The target is a DUF3828 domain-containing protein from Chitinivorax, possibly one domain of it: MKFTIGGLILLALASLAQANNYEKRVAYYQTLEGMPEYMPTCMAVVDDVISKSKPYDRVGYVDSDQKDVPSYQSASIVPFNQSFSRIKPRKVDKLVTFKAIARKRQQGTQWAALEIRCGLKDGRAIAIDYRETGVLPPAMQ

The starting design is a 63-residue minibinder: MKDKNLERYKETDEKGNVYHVIYDKKNGITVYINTEKATMYIKNKKGDVTKVRLYPEDAEELV

Predicted complex (target, then binder):
Amino acid sequence: MKFTIGGLILLALASLAQANNYEKRVAYYQTLEGMPEYMPTCMAVVDDVISKSKPYDRVGYVDSDQKDVPSYQSASIVPFNQSFSRIKPRKVDKLVTFKAIARKRQQGTQWAALEIRCGLKDGRAIAIDYRETGVLPPAMQ
Amino acid sequence: MKDKNLERYKETDEKGNVYHVIYDKKNGITVYINTEKATMYIKNKKGDVTKVRLYPEDAEELV
């Protein structure tokens, strides 16, 4: 028991330190001004889903076209009580819709504009869908 | 194959912000990345600019 207990504690600490990229991303996004409480879980999951996709390797979040306001501040959220997945049905209770961009794996300068759907269950993102909508909208610096 | 259409260099603005710049000669696209602020700007041929928030480690990996 002593040996097992000591081993269990070490495994828990190592797992938390190595497997918590989601938690680190959520914590970062939570620090951003004007961040809706429901968005960081979506952004962290989208970051992971896109980084593992075939066409894209990185995600960014854009200002809105006309107001110099990050797109995550203007994300919509609505009740949603349907299956939300093409591969494995996942019933969610909220649907979050927002804009993002993704870098094409050829690196450099090619970014696609995306529309994201994020399905929440009890405040946690469990389903992601996206579609390419074109080129990036401009914003002044 | 070398990517001879991309130029990479640094710029510093008048406020002292340092940008890593990626200029695509073929498409006329310029990407500016500030790794300290985790921000990116994408400029097209017409001069339209898109401002982008990045996760900090992702910004560092783009440069």

The site includes the target's helical R25, Y28 and Y29, its strand from R58 to D63, a region around T109 and W111, and its C-terminal residues P137 to Q141. All structures and binding outcomes here are computer predictions, not measurements. Mutations are always in the binder, and each variant is compared with the parent, the best design so far.

## Variant 1

Is the A38L, I42G, Y55E variant going to bind the target worse?

Prediction: Yes, far worse. The binder's loop residue Y55 lies against target R25, Y28 and Y29. Glutamate forms a salt bridge with R25 but gives up that aromatic packing and approaches the target's negative D47. In strand 4, glycine loses isoleucine's contact with target W111. L38's new packing on target Y28 apparently cannot compensate.

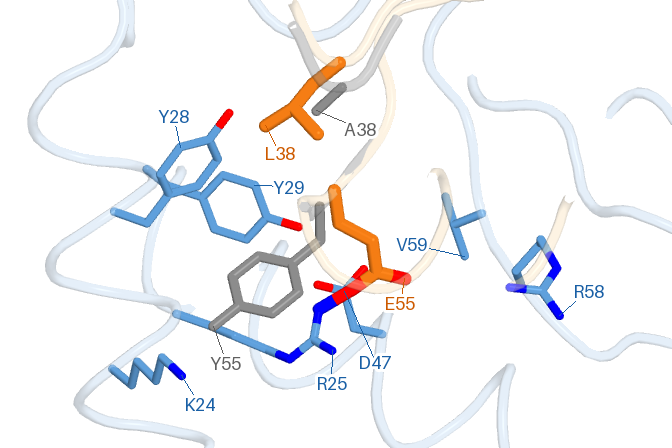
Y55E and A38L near target R25, Y28, Y29 and D47, with old side chains gray, new ones orange and target residues blue. Each close-up shows one of several predicted models, with close polar atoms joined by dashes; the description keeps to bonds found in a majority of the models.

## Variant 2

Is binding gained or reduced with M40F, I42Y and D58E?

Prediction: Greatly reduced. Both new rings on strand 4 still contact target W111, though their bulk may fit poorly. In the binder's helix, aspartate 58 pairs with target R25 and R58, whereas the longer glutamate keeps only the R25 salt bridge. Any of these changes could contribute.

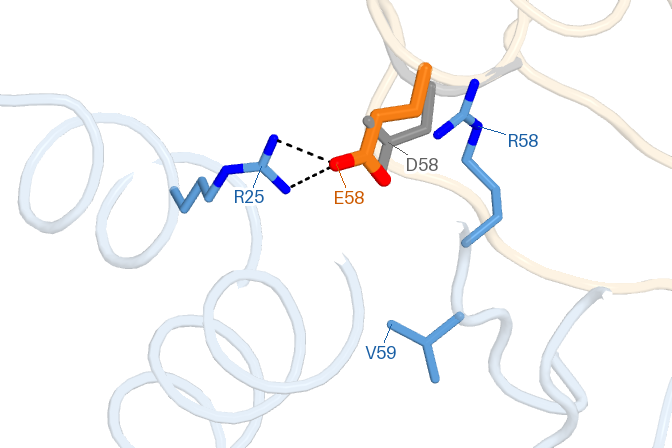
D58E beside target R25 and R58.

## Variant 3

Suppose N27H, V31N and V49I were present. Would this become a poorer binder?

Prediction: No, a better one, and it becomes the parent. On strand 3, asparagine 31 keeps valine's packing against target T109, and its amide adds a hydrogen bond to target W111. That may help, though it is not tested alone. Binder positions 27 and 49 only graze the target, before and after.

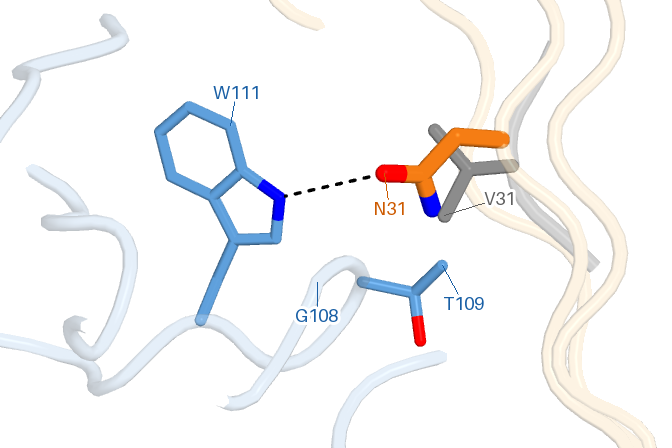
V31N near target T109 and W111.

## Variant 4

How would binding shift if the binder took on V52I, R53E and D58Q?

Prediction: It would likely weaken sharply. On strand 5, glutamate 53 keeps the backbone pairing with target Y61, but trades arginine's contacts with target Y28 and L32 for ones with P70 and Y72, and puts negative charge beside target D63. Neutral Q58 loses the salt bridge to target R25. I52 adds contact with target M140, but the two charge changes plausibly outweigh it.

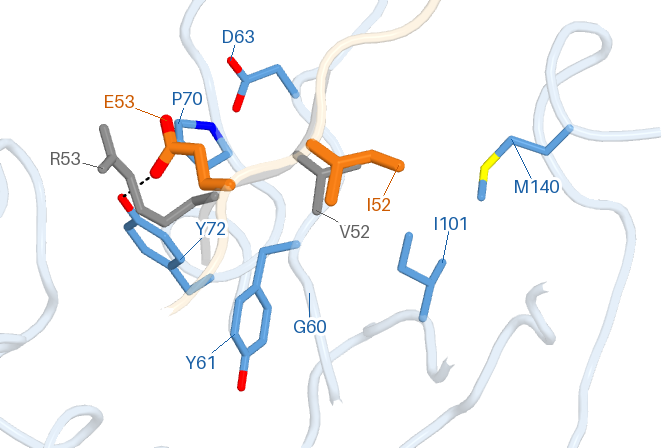
R53E and V52I near target Y61, D63, Y72 and M140.

## Variant 5

What do I22L, R53Y and E61K do to the strength of the complex?

Prediction: Nothing notable, so the parent stays. Tyrosine 53 also leaves target Y28, but packs on D63 and P70 and hydrogen-bonds to D68 without bringing a negative charge. The helix's K61 replaces a salt bridge to target R58 with a like-charge pairing, and L22 eases away from target T109. Both losses seem tolerable or offset.

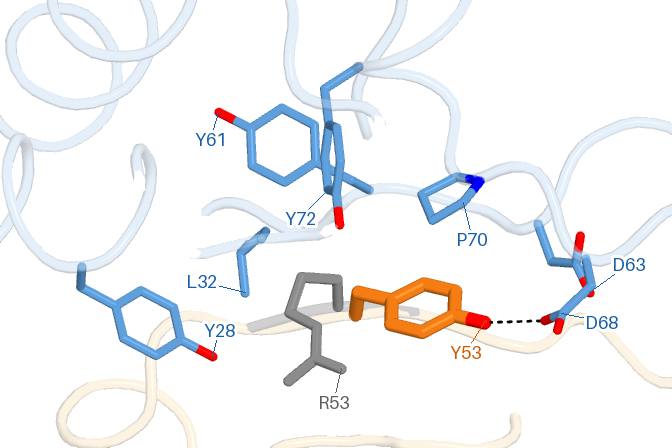
R53Y among target Y28, D63, D68 and P70.

## Variant 6

Will the I29R, T39I, V63A variant bind worse?

Prediction: No, better, and all three mutations carry forward. Isoleucine 29, on strand 3, simply packs on target T109. The long, polar arginine hydrogen-bonds to that residue's side chain and backbone and to the backbone of target Q141. Binder R53 also gains a salt bridge to target D63, while N31 loses its bond to target W111. Binder positions 39 and 63 make no lasting contact, but indirect effects remain possible.

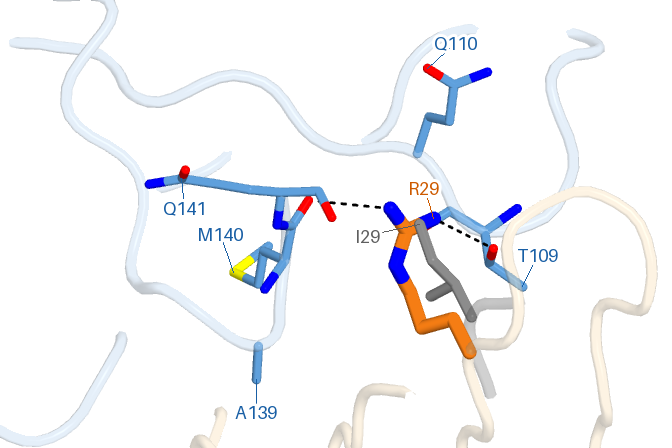
I29R near target T109 and Q141.

## Variant 7

Do D24T, N31S and Y55D gain or reduce binding?

Prediction: They reduce it greatly. Aspartate 55 pairs with target R25, but sits near target D47 and cannot cover Y28 and Y29 as the ring does. T24, on strand 2, loses aspartate's hydrogen bond to target T109, and the short S31 loses its packing there. Two separate patches probably suffer.

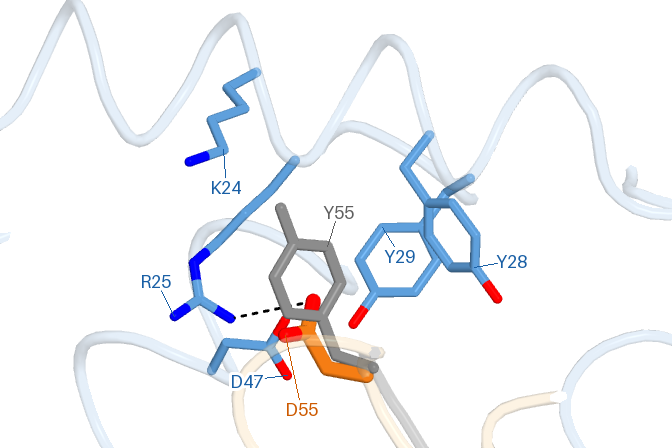
Y55D near target R25, Y28, Y29 and D47.

## Variant 8

With V52M, Y55D and D58R, would this be a poorer binder?

Prediction: Yes, a much poorer one. The ring at 55 is gone again, and arginine 58 brings positive charge near target R25, where aspartate forms a salt bridge. Methionine 52 leaves target G60 and reaches V62, W111 and M140, yet touching more residues does not rescue the variant.

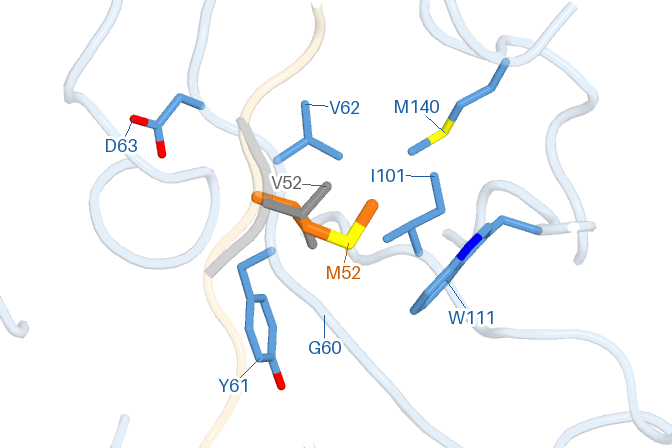
V52M among target G60, V62, I101, W111 and M140.

## Variant 9

How would M1Q, K2D and T50A shift binding?

Prediction: It would probably strengthen, making this the new parent. On strand 5, alanine 50 keeps threonine's contact with target P137 and drops the one with V62, while binder R29 settles against target M140. A smaller side chain may let the target's tail sit closer. Q1 only brushes the target and D2 has no persistent contact, so the cause is uncertain.

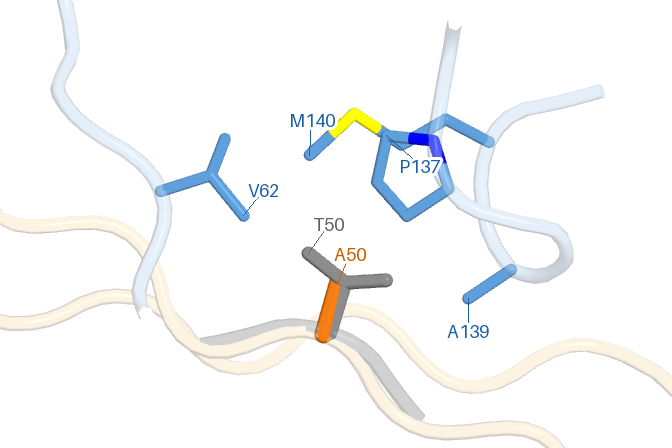
T50A near target V62, P137 and M140.

## Variant 10

What do I22L, K51Y and L54A do to the complex?

Prediction: They weaken it greatly. The parent's K51, on strand 5, forms salt bridges with target D63 and D68. Tyrosine keeps only the backbone pairing with D63. A54 shrinks a side chain with marginal target contact, which might loosen the binder's own packing. L22 gains contact with target G108 and T109, apparently too little to compensate.

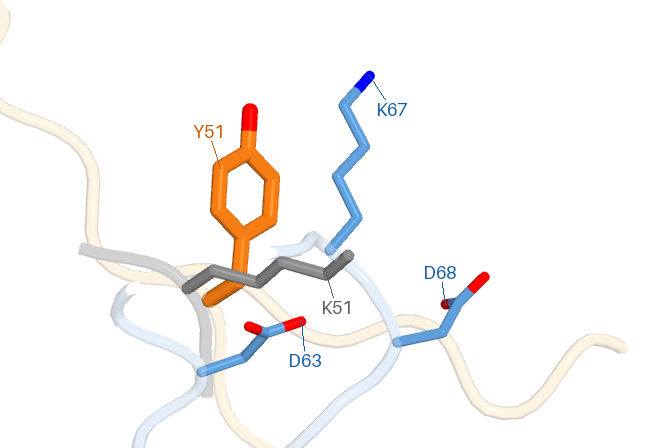
K51Y beside target D63 and D68.

## Variant 11

Is the N5Y, G28K, I49V variant going to bind worse?

Prediction: No, about equally, and the parent is retained. Binder positions 5 and 28 stay clear of the target, and either side chain at 49 just skims target A139. The extra carbon of I49 therefore seems dispensable.

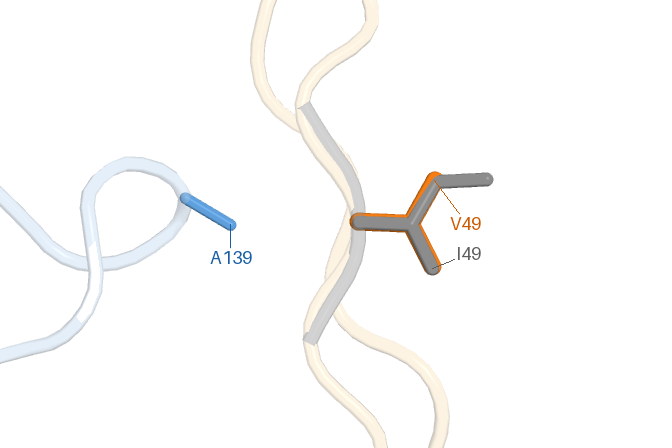
I49V next to target A139.

## Variant 12

Is binding gained or reduced with L6F, K51M and L62M?

Prediction: Reduced. Methionine 51 packs on target D63 as lysine does, but being neutral it forms neither salt bridge. That likely costs more than F6 gains on target G108 and T109, or the helix's M62 gains on target R58.

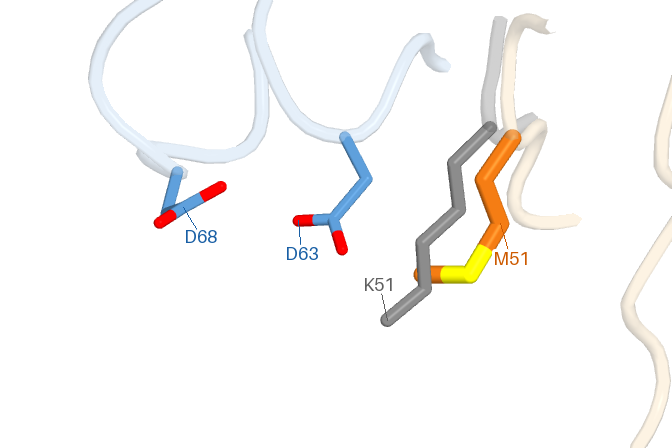
K51M beside target D63 and D68.

## Variant 13

Suppose the binder carried A38L, K51V and P56L. Would it be a poorer binder?

Prediction: Yes, far poorer. Valine 51 loses both salt bridges and the packing on target D63. At the start of the binder's helix, P56 rests on target Y28, while leucine makes no stable contact. L38 does reach Y28, but binder Y55 slips off target Y29, suggesting a disturbed aromatic patch.

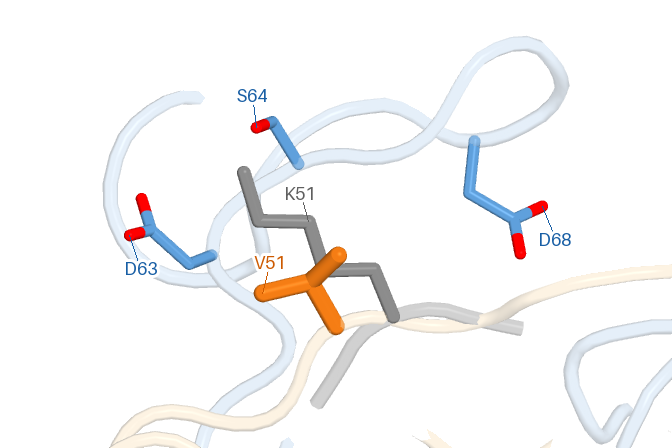
K51V near target D63 and D68.

## Variant 14

How would binding shift with L6S, I42V and L54W?

Prediction: It would probably not shift, and the parent stands. Tryptophan 54 turns a marginal contact into broad packing on target R58, V59, G60, I101 and W111. However, binder L62 loses W111, and V42 loses isoleucine's contact with target A139. S6 remains peripheral. Gains and losses may cancel.

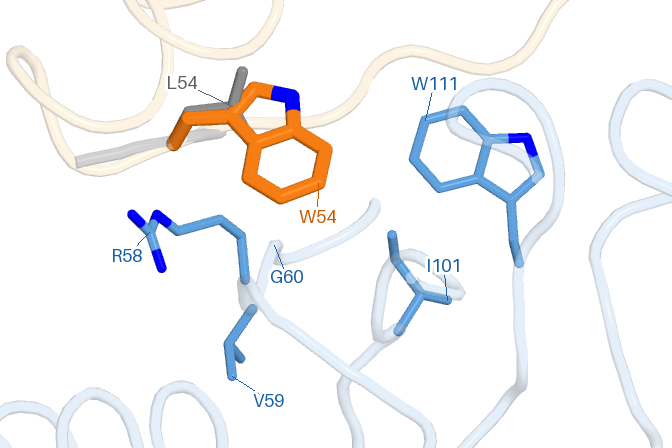
L54W against target R58, V59, G60, I101 and W111.

## Variant 15

What do D48E, K51E and E57V do to the strength of the complex?

Prediction: They weaken it. Glutamate 51 keeps the backbone pairing, but replaces lysine's salt bridges with a likely repulsion from target D63. E48 holds on to target A139 and loses P138. Binder position 57 stays off the interface, leaving the charge reversal as the main suspect.

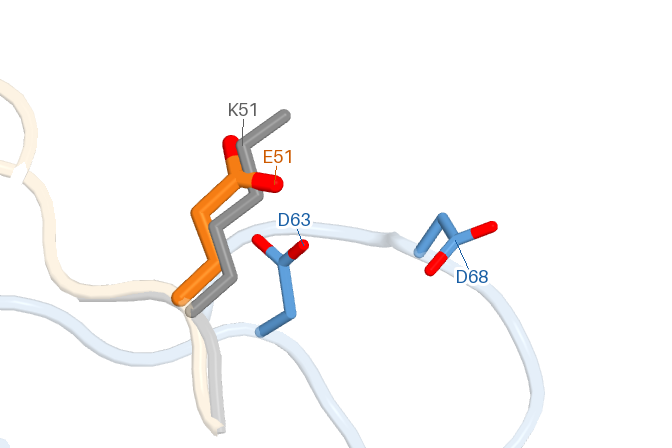
K51E beside target D63 and D68.

## Variant 16

Will the E7I, R29I, E60K variant bind worse?

Prediction: No, about equally, so the parent remains. Isoleucine 29 gives up arginine's hydrogen bonds to the backbone of target M140 and Q141, and binder positions 7 and 60 have no regular target contact. The contacts do not explain this tolerance, which cautions against crediting R29 alone for variant 6.

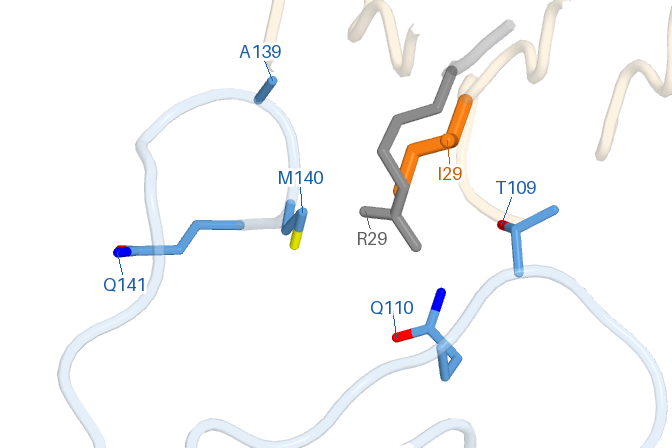
R29I near target T109, M140 and Q141.

## What the target wants

The best design is variant 9, which combines M1Q, K2D, N27H, I29R, V31N, T39I, V49I, T50A and V63A. It is predicted to bind far better than the starting design, with a confidently modelled interface.

Its sequence is: QDDKNLERYKETDEKGNVYHVIYDKKHGRTNYINTEKAIMYIKNKKGDIAKVRLYPEDAEELA

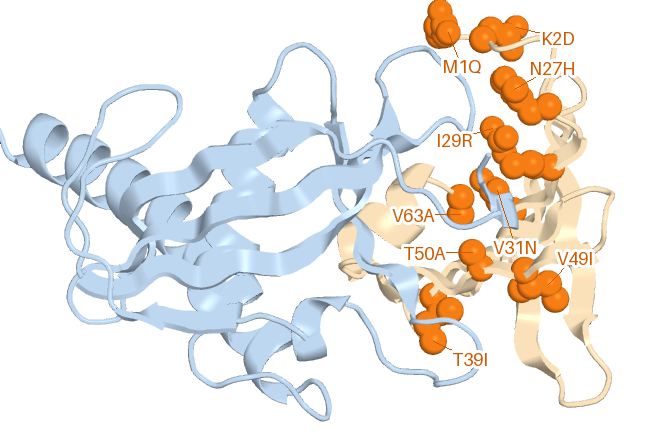
The final complex, with the target pale blue, the binder pale orange and side chains that differ from the start shown as orange spheres.

Because mutations come in groups, preferences at single positions are inferences. The predictions favor a binder strand paired with the backbone of target Y61 and D63, with lysine at binder position 51 facing target D63 and D68. Every variant replacing that lysine is predicted to bind worse. Along the same strand, they favor a small residue at 50, valine at 52, and arginine or tyrosine rather than glutamate at 53.

At the target's helix, they favor the binder's Y55 and P56 against Y28, with aspartate at binder position 58 meeting target R25 and R58. Acids at 55, and a longer, neutral or positive residue at 58, appear only in variants predicted to be much weaker.

Elsewhere, the favored design keeps binder D24 bonded to target T109, hydrophobic M40 and L62 on target W111, and I42 against the target's tail. Binder positions 29, 49 and 61 appear more forgiving. Above all, the predictions argue against trading matched charges or aromatic packing for extra bulk.